Biochemist: How does a binder grip a mostly helical surface where greasy side chains and bare glycines lie among charged groups? That is the problem at this site on an Impact N-terminal domain-containing protein from Bacillota. The target sequence, possibly a single domain, is: MNYKTIKNDGIFEEEIKKSRFICQLKRVDTEEEGRQFIAQIKKEHYKATHSCSAMIIGEHAEIKRSSDDGEPSGTAGVPMLTVLEKQGLTNVVAVVTRYFGGIKLGAGGLIRAYSGSVANALKENWSS

The starting minibinder, 92 residues long, is: GESFLKEYENLLKEGKIGENEAISYDLLRLVFQLLSEPGEPDEPLDNFNKEVKAADSKEKLVEIIKKVLKELGIEVSDEELYKVVDFIKKHQ

Structure prediction before any mutation:
Amino acid sequence: MNYKTIKNDGIFEEEIKKSRFICQLKRVDTEEEGRQFIAQIKKEHYKATHSCSAMIIGEHAEIKRSSDDGEPSGTAGVPMLTVLEKQGLTNVVAVVTRYFGGIKLGAGGLIRAYSGSVANALKENWSS
Amino acid sequence: GESFLKEYENLLKEGKIGENEAISYDLLRLVFQLLSEPGEPDEPLDNFNKEVKAADSKEKLVEIIKKVLKELGIEVSDEELYKVVDFIKKHQ
Repeated sequence: MNYKTIKNDGIFEEEIKKSRFICQLKRVDTEEEGRQFIAQIKKEHYKATHSCSAMIIGEHAEIKRSSDDGEPSGTAGVPMLTVLEKQGLTNVVAVVTRYFGGIKLGAGGLIRAYSGSVANALKENWSS
Repeated sequence: GESFLKEYENLLKEGKIGENEAISYDLLRLVFQLLSEPGEPDEPLDNFNKEVKAADSKEKLVEIIKKVLKELGIEVSDEELYKVVDFIKKHQ
């Protein structure tokens, strides 16, 4: 079996243009577990503007899901999913919660913020 | 403008594209979006948009895109990225 997942669940937070971006990573074995994690994060952060997500499930990465959760189409979920995919990961869900800080980001800024949040969360949690 | 992306996704799902010829649908969507979005002043992608506009060869364009993808945490071979860029240019 040649598949790869995260070693530990992880969290990373940063501020970009006064918005807070909180990335939470969780190892999951099924799509239902991934959906449950997303729902838990949305409940915990019910006041956040967005809780965007991406997940890859299956030994052969056969299930891929993403959500922009109210961000402009293609600016959050797909960037996040692409980071997970190109790092060769499966059985993982990433949720990036954004608390809007009053300064709008353009589409390019959003793409960088969401993909960067996932990439940084992966880096911060590999060695644990 | 994105119907060719959907058509490509369908061909992948139907197994009509060989494994050695296939490119990642998600990578294709991401690169297409990066190339299609205008840069805003004071945003991280402002330099990317200027470099893309100034690129005078496909080789230079691939180099610019690869650098930005690496900053996003995405490592891609030159070969795969060349295929992505060729596909997008063919359908513009």

Structural biologist: It has to cover nonpolar surface without stranding charges. Every structure and outcome here is a computational prediction, with no assay behind it.

Biochemist: Each candidate is compared with the working design, the best so far, and every swap is in the binder. What do E37D and E80F do?

Structural biologist: The candidate ranks lower. Loop residue Glu37 lies against the target's Ala107, and Glu80, in helix 5, forms a salt bridge with the target's Lys86. Aspartate shortens the reach and phenylalanine removes the charge, but the new binding geometry is uncertain, so neither takes the blame alone.

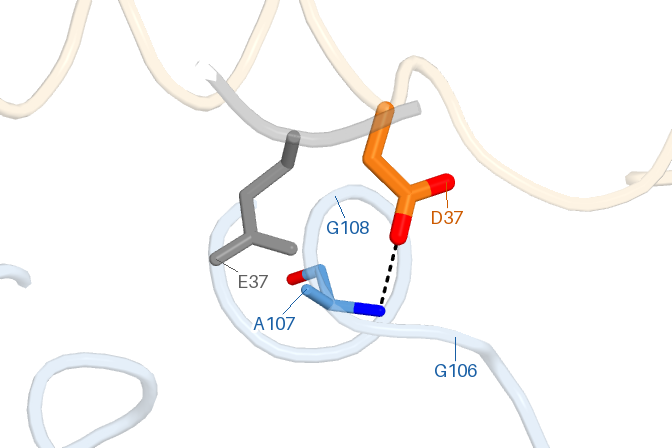
E37D near target Gly106, Ala107 and Gly108, with the old side chain gray, the new one orange and target residues blue. Throughout, dashed lines are the polar contacts of just the one model drawn; a bond that most other predictions lack is treated as absent in the text.

Biochemist: And L27W with P44D?

Structural biologist: Computed binding goes down, with no reliable placement. Leu27, in helix 2, only grazes the target's Thr82 and Lys86, while Pro44, in helix 3, rests against its Arg112. Aspartate near arginine sounds attractive, but any benefit could be masked by the bulky tryptophan.

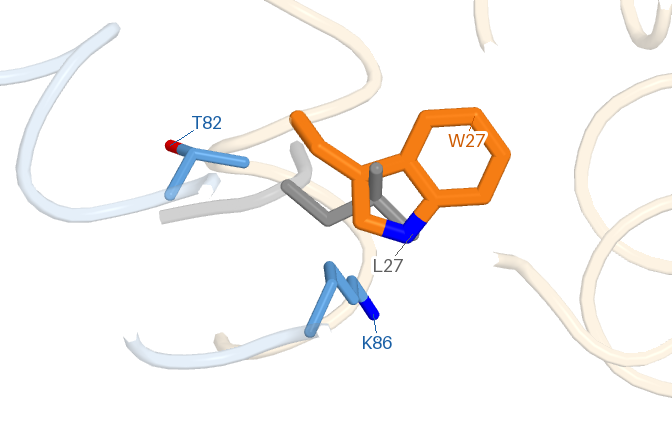
L27W beside target Thr82 and Lys86.

Biochemist: What about Q33A alone?

Structural biologist: It is predicted to destabilize the complex. Gln33, in helix 2, hydrogen-bonds to the backbone of the target's Ser73 and touches its Ile111. Alanine lacks both the amide and the reach, a plausible explanation, though its own position is unresolved.

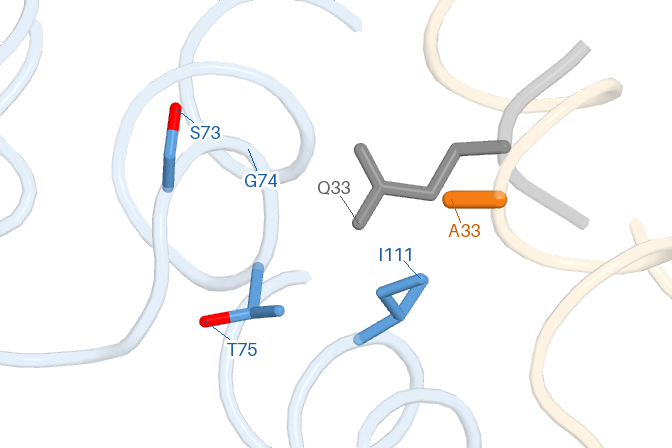
Q33A with target Ser73, Gly74, Thr75 and Ile111.

Biochemist: Does E43H change anything?

Structural biologist: The modelled interaction gets weaker, and the docking becomes doubtful. Glu43, in helix 3, merely brushes the target's Leu105 and Gly109. Such light contacts don't explain the loss.

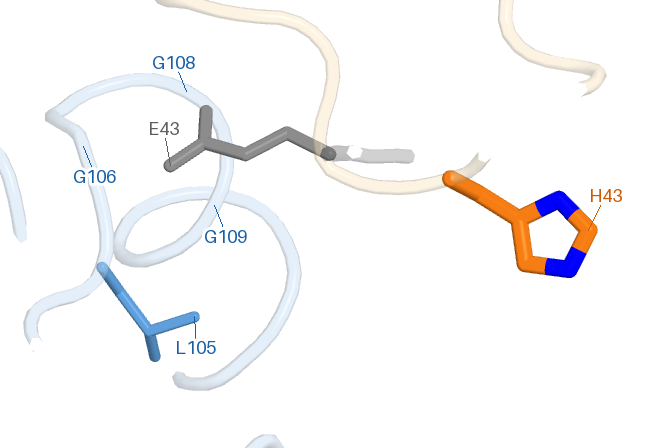
E43H laid onto the earlier design's pose, near target Leu105, Gly106, Gly108 and Gly109.

Biochemist: How do D26F and P44V fare?

Structural biologist: They rank far lower. Asp26, in helix 2, meets the target's Leu81 but sits near the like charge of its Glu85. Phenylalanine removes that repulsion at the price of bulk, while valine replaces the proline ring beside the target's Arg112. With no trustworthy arrangement, I can't separate their effects.

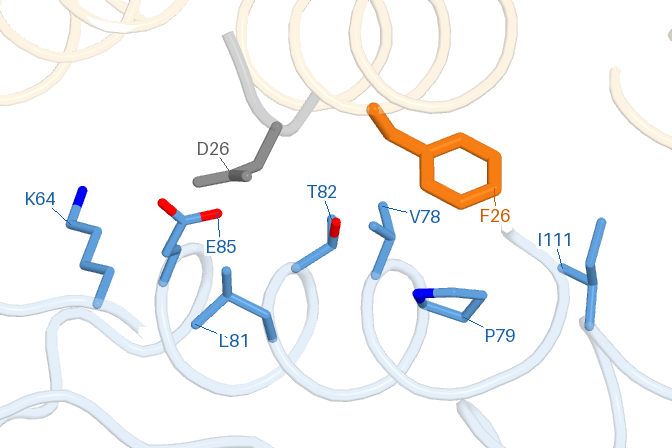
D26F amid target Lys64, Val78, Leu81, Thr82 and Glu85.

Biochemist: Then L27V with E43W?

Structural biologist: Computed binding drops. Both original side chains are peripheral, Leu27 near the target's Thr82 and Lys86, Glu43 near its Leu105 and Gly109. One shrinks and the other grows, but the model offers no dependable new contacts to explain the result.

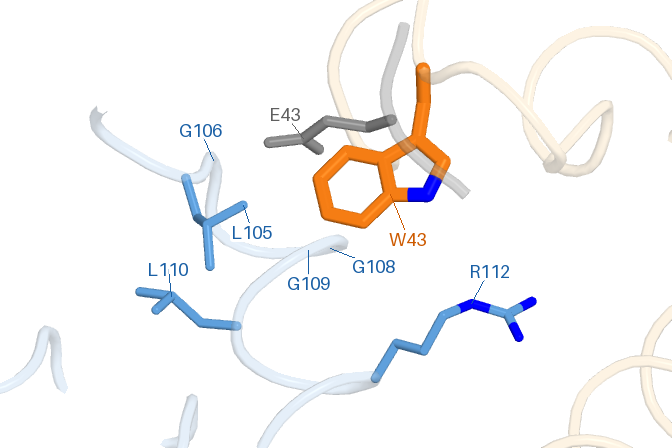
E43W laid onto the earlier design's pose, with target Leu105, Gly109, Leu110 and Arg112.

Biochemist: Suppose helix 2 takes R29K and L30K.

Structural biologist: That is predicted to destabilize the complex severely. Arg29 leans on the target's Val78, and Leu30 covers its Pro79 and Thr82. Putting a charge on that largely nonpolar patch probably costs more than exchanging one cation for another, though the swaps are not isolated and the fit is uncertain.

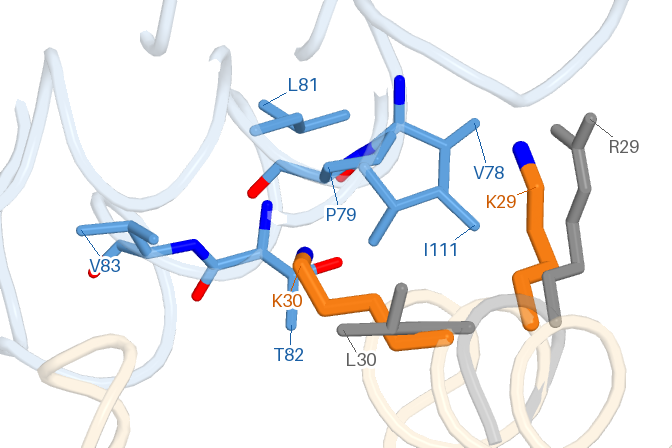
L30K and R29K laid onto the earlier design's pose, near target Val78, Pro79 and Thr82.

Biochemist: What happens with Q33E and I74F?

Structural biologist: The candidate ranks lower and has no well-defined placement. Glutamate cannot donate a hydrogen bond as Gln33 may to the backbone of the target's Ser73. The binder's Ile74, in a loop, nestles against the target's Thr82, Val83 and Lys86, where a rigid ring might fit poorly. Either could matter.

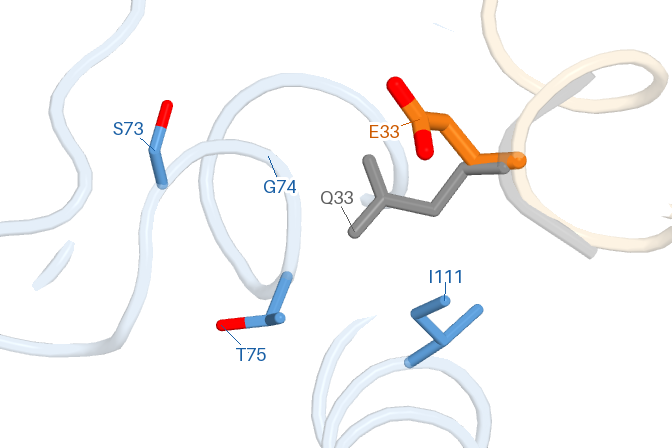
Q33E laid onto the earlier design's pose, beside target Ser73, Gly74, Thr75 and Ile111.

Biochemist: And L30Q with I74T?

Structural biologist: The modelled interaction weakens. Leu30 and Ile74 together cover the target's Pro79, Thr82 and Val83. Both replacements are more polar, so I suspect lost hydrophobic burial, although their contacts can't be reliably assigned.

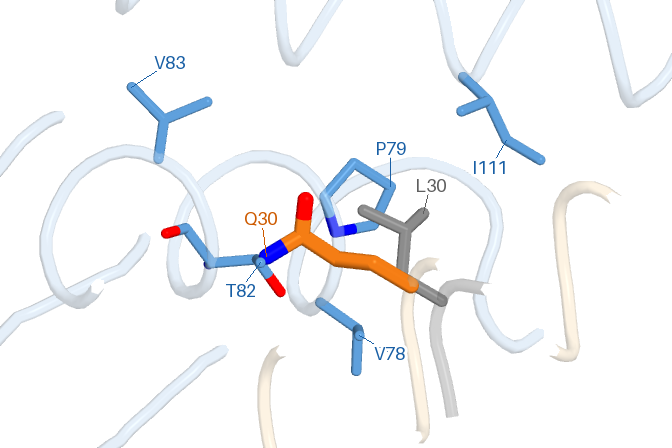
L30Q laid onto the earlier design's pose, facing target Val78, Pro79, Thr82 and Val83.

Biochemist: What comes of L72M and G73Y?

Structural biologist: Computed binding goes up, and this becomes the working design. Leu72, ending helix 4, touched the target's Arg112. Met72 keeps that contact, reaches its Ile111 and makes a backbone hydrogen bond to its Ser115. The binder's Gly73 had a backbone hydrogen bond to the target's Gln87, whereas Tyr73 lies over its Gly116 and Ala119. Flexible methionine and a flat ring may cover this helix better, but they share the credit.

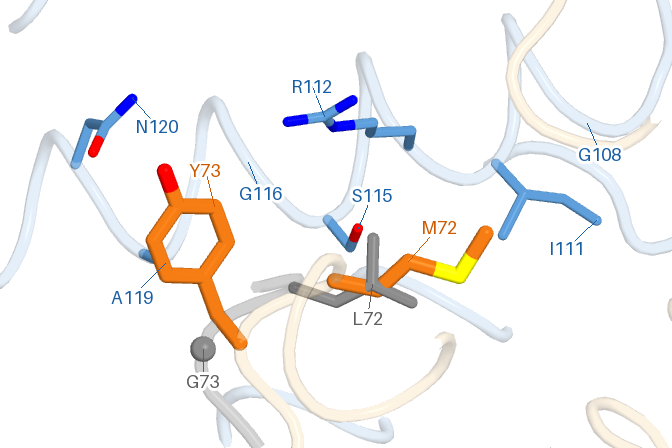
L72M and G73Y against target Ile111, Arg112, Ser115, Gly116 and Ala119.

Biochemist: On that background, what does E43K do?

Structural biologist: It ranks far lower. In this working design, Glu43 forms a salt bridge with the target's Lys17 and contacts its Leu105. Reversing the charge plausibly turns attraction into repulsion, though the lysine's location is unsettled.

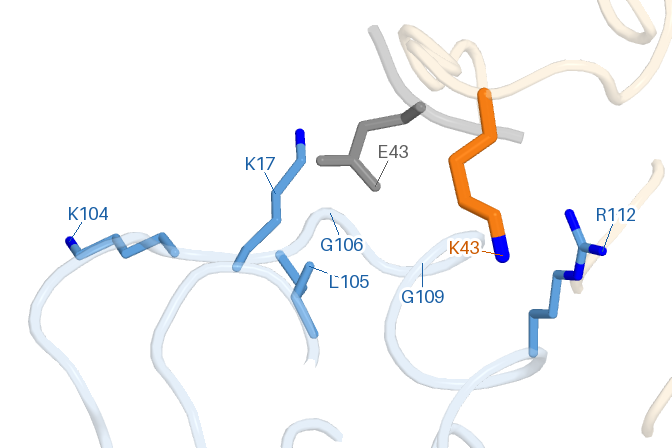
E43K laid onto the earlier design's pose, near target Lys17, Lys104 and Leu105.

Biochemist: How about L34I and E75D?

Structural biologist: Computed binding falls sharply, and the model can't place the binder with confidence. Leu34, in helix 2, just skims the target's Ile111, and loop residue Glu75 skims its Lys86. Beta-branched isoleucine suits helices less well than leucine, but these contacts don't account for so large a fall.

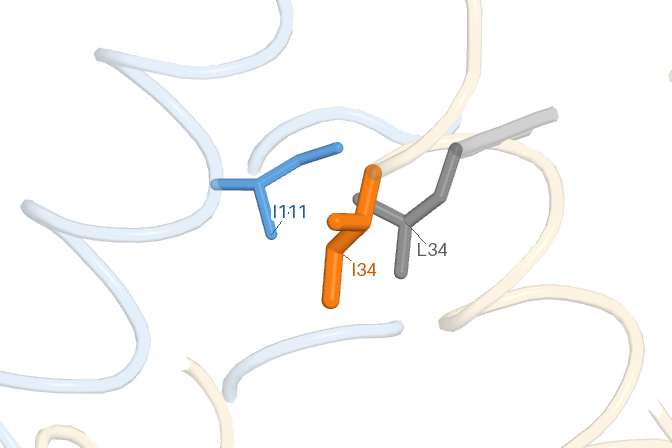
L34I next to target Ile111.

Biochemist: And E43Y?

Structural biologist: The modelled interaction gets much weaker. Tyrosine could in principle cover the target's Leu105, but it cannot replace the salt bridge to its Lys17, and no convincing alternative arrangement emerges.

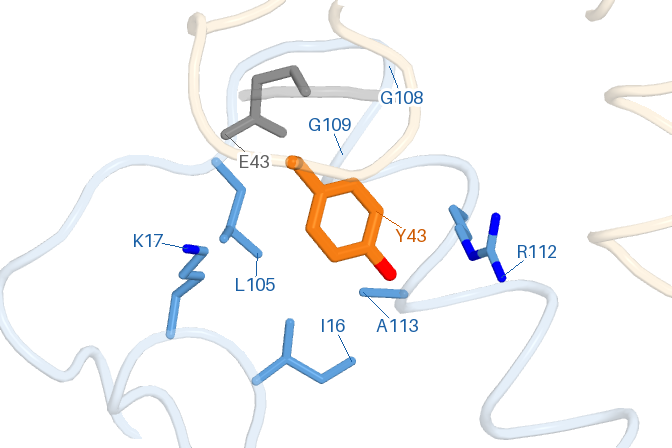
E43Y among target Ile16, Lys17, Leu105 and Arg112.

Biochemist: What of S24R with L34V?

Structural biologist: The pair is predicted to destabilize the complex greatly. Loop residue Ser24 hydrogen-bonds to the target's Glu85. Arginine offers a complementary charge but needs far more room, and valine shortens the reach toward the target's Ile111. The geometry is too uncertain to choose between those explanations.

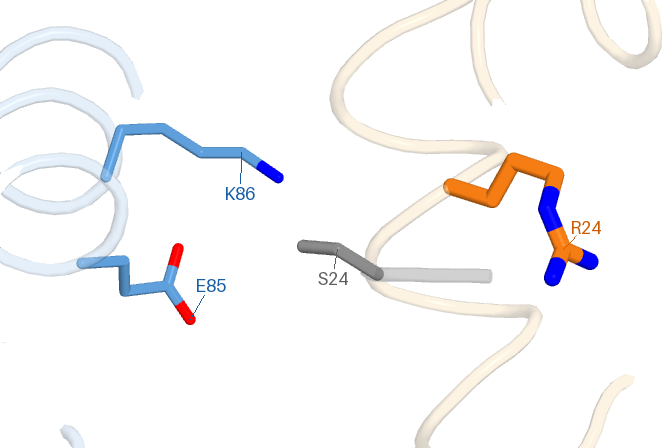
S24R beside target Glu85 and Lys86.

Biochemist: Where do D26H and E80Y land?

Structural biologist: They rank lower. His26 gives up the aspartate's contact with the target's Leu81 and only brushes its Val78, Thr82 and Glu85. Tyr80 loses the salt bridge to its Lys86 and finds no lasting partner. Those losses seem to outweigh any relief of repulsion near Glu85.

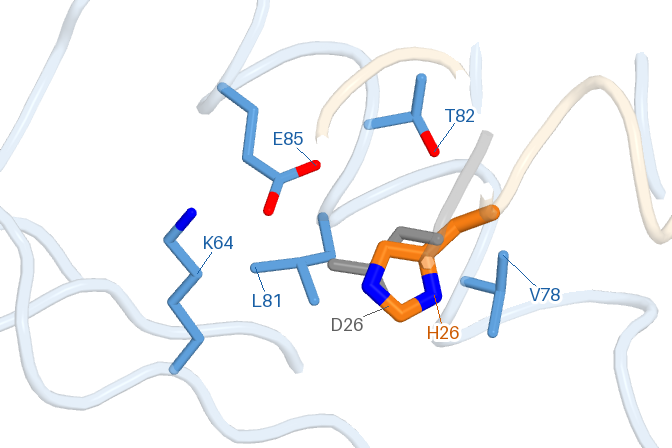
D26H with target Lys64, Val78, Leu81, Thr82 and Glu85.

Biochemist: What does E43N give?

Structural biologist: A steep drop in computed binding, with the orientation in doubt. Asparagine is polar, but shorter and neutral, so it cannot form the salt bridge to the target's Lys17. Every replacement here removes the negative charge, which may be the common cost, though histidine ranks lower even on a background without that bridge.

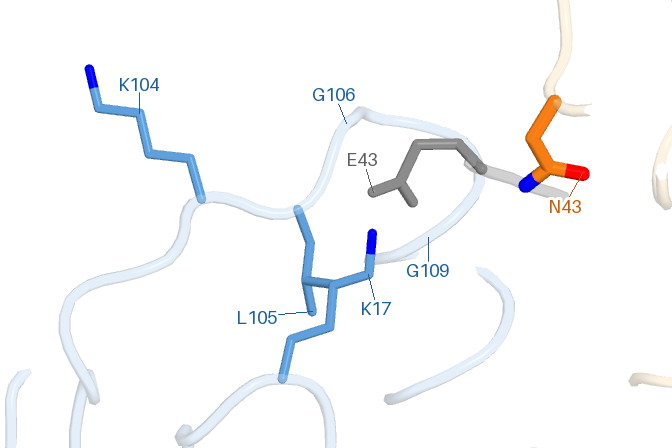
E43N laid onto the earlier design's pose, near target Lys17, Lys104 and Leu105.

Biochemist: And E37Q with L45M?

Structural biologist: This candidate ranks far lower. Glu37 rests against the target's Ala107, and Leu45, in helix 3, against its Gly108. Glycine exposes the backbone, so fit there may depend closely on shape, but without a credible model of the complex these mild swaps leave the loss unexplained.

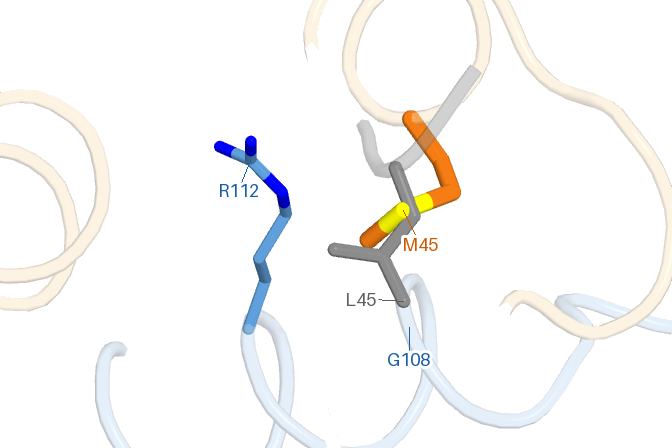
L45M facing target Gly108 and Arg112.

Biochemist: What does P44W do by itself?

Structural biologist: It is predicted to stabilize the complex and is carried forward. Pro44 touched the target's Gly108, Gly109 and Arg112, and Trp44 keeps Gly108 and Arg112. An indole can lie flat against glycine and alongside arginine, which aspartate and valine cannot match. Nearby contacts change too. The binder's Glu40 gains a backbone-to-backbone hydrogen bond with the target's Ala107, and the binder's Asp42 contacts the target's Gly108 and hydrogen-bonds to its backbone. Glu37 leaves Ala107 and Glu43 loses its bridge to Lys17, so that bridge appears dispensable in this arrangement.

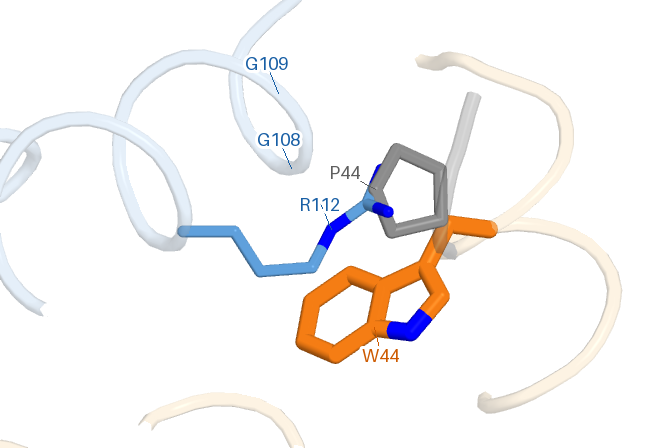
P44W with target Gly108, Gly109 and Arg112.

Biochemist: What follows from D26T and Y73G?

Structural biologist: The modelled interaction gets stronger, and both swaps enter the working design. Asp26 had a salt bridge to the target's Lys64 but faced its Glu85. Thr26 gives up that bridge, keeps the Leu81 contact, adds the target's Thr82 and hydrogen-bonds to Glu85. A compact hydroxyl-bearing side chain may suit this spot better than the rings of phenylalanine or histidine. The binder's restored Gly73 loses tyrosine's coverage of the target's Gly116 and Ala119, only grazing its Val83, Gln87 and Ala119.

Elsewhere, the binder's Leu34 settles against the target's Ile111. Asp42 gains a hydrogen bond to the Ala107 backbone as Glu40 loses its own, and gives up its packing with the target's Gly108 and a bond to the Gly109 backbone. Neither swap is isolated, but tyrosine is evidently not required.

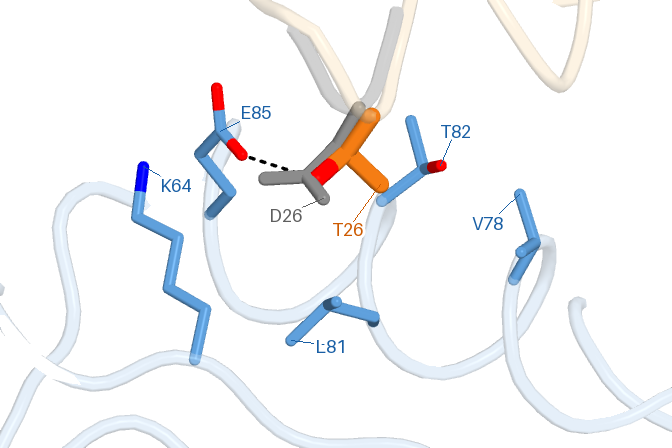
D26T among target Lys64, Val78, Leu81, Thr82 and Glu85.

Biochemist: Which design is best overall?

Structural biologist: This one, carrying D26T, P44W and L72M. It ranks far higher than the start, and its predicted interface is confident. Its sequence is: GESFLKEYENLLKEGKIGENEAISYTLLRLVFQLLSEPGEPDEWLDNFNKEVKAADSKEKLVEIIKKVLKEMGIEVSDEELYKVVDFIKKHQ

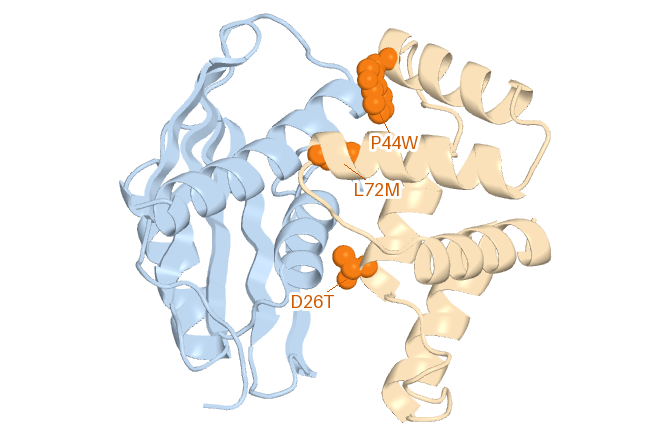
The whole final complex, with the target pale blue, the binder pale orange and side chains that differ from the start as orange spheres.

Biochemist: So what does this target want from a binder?

Structural biologist: The predictions favor nonpolar cover with polar partners at the edges. The binder's Leu30 and Ile74 cover the target's Pro79, Thr82 and Val83, with Arg29 against its Val78 and Gln33 against its Gly74. Small hydroxyl side chains at binder positions 24 and 26 engage the target's Glu85. The binder's Glu80 pairs with the target's Lys86, which the binder's Leu27 and Val76 also flank.

Around the target's Gly108, Ile111 and Arg112, they favor a broad aromatic at binder position 44, leucines at 34 and 45, and methionine at 72, with Asp42 hydrogen-bonding to the exposed backbone of the target's Ala107 and Gly108.

The clearest things to avoid are trimming the binder's Gln33 to alanine and replacing its Glu43, although neither is examined in the final arrangement. Paired swaps argue more tentatively against polar residues at binder positions 30 and 74, rings at 26 and losing the acid at 80. Whether any of these designs really binds remains unknown.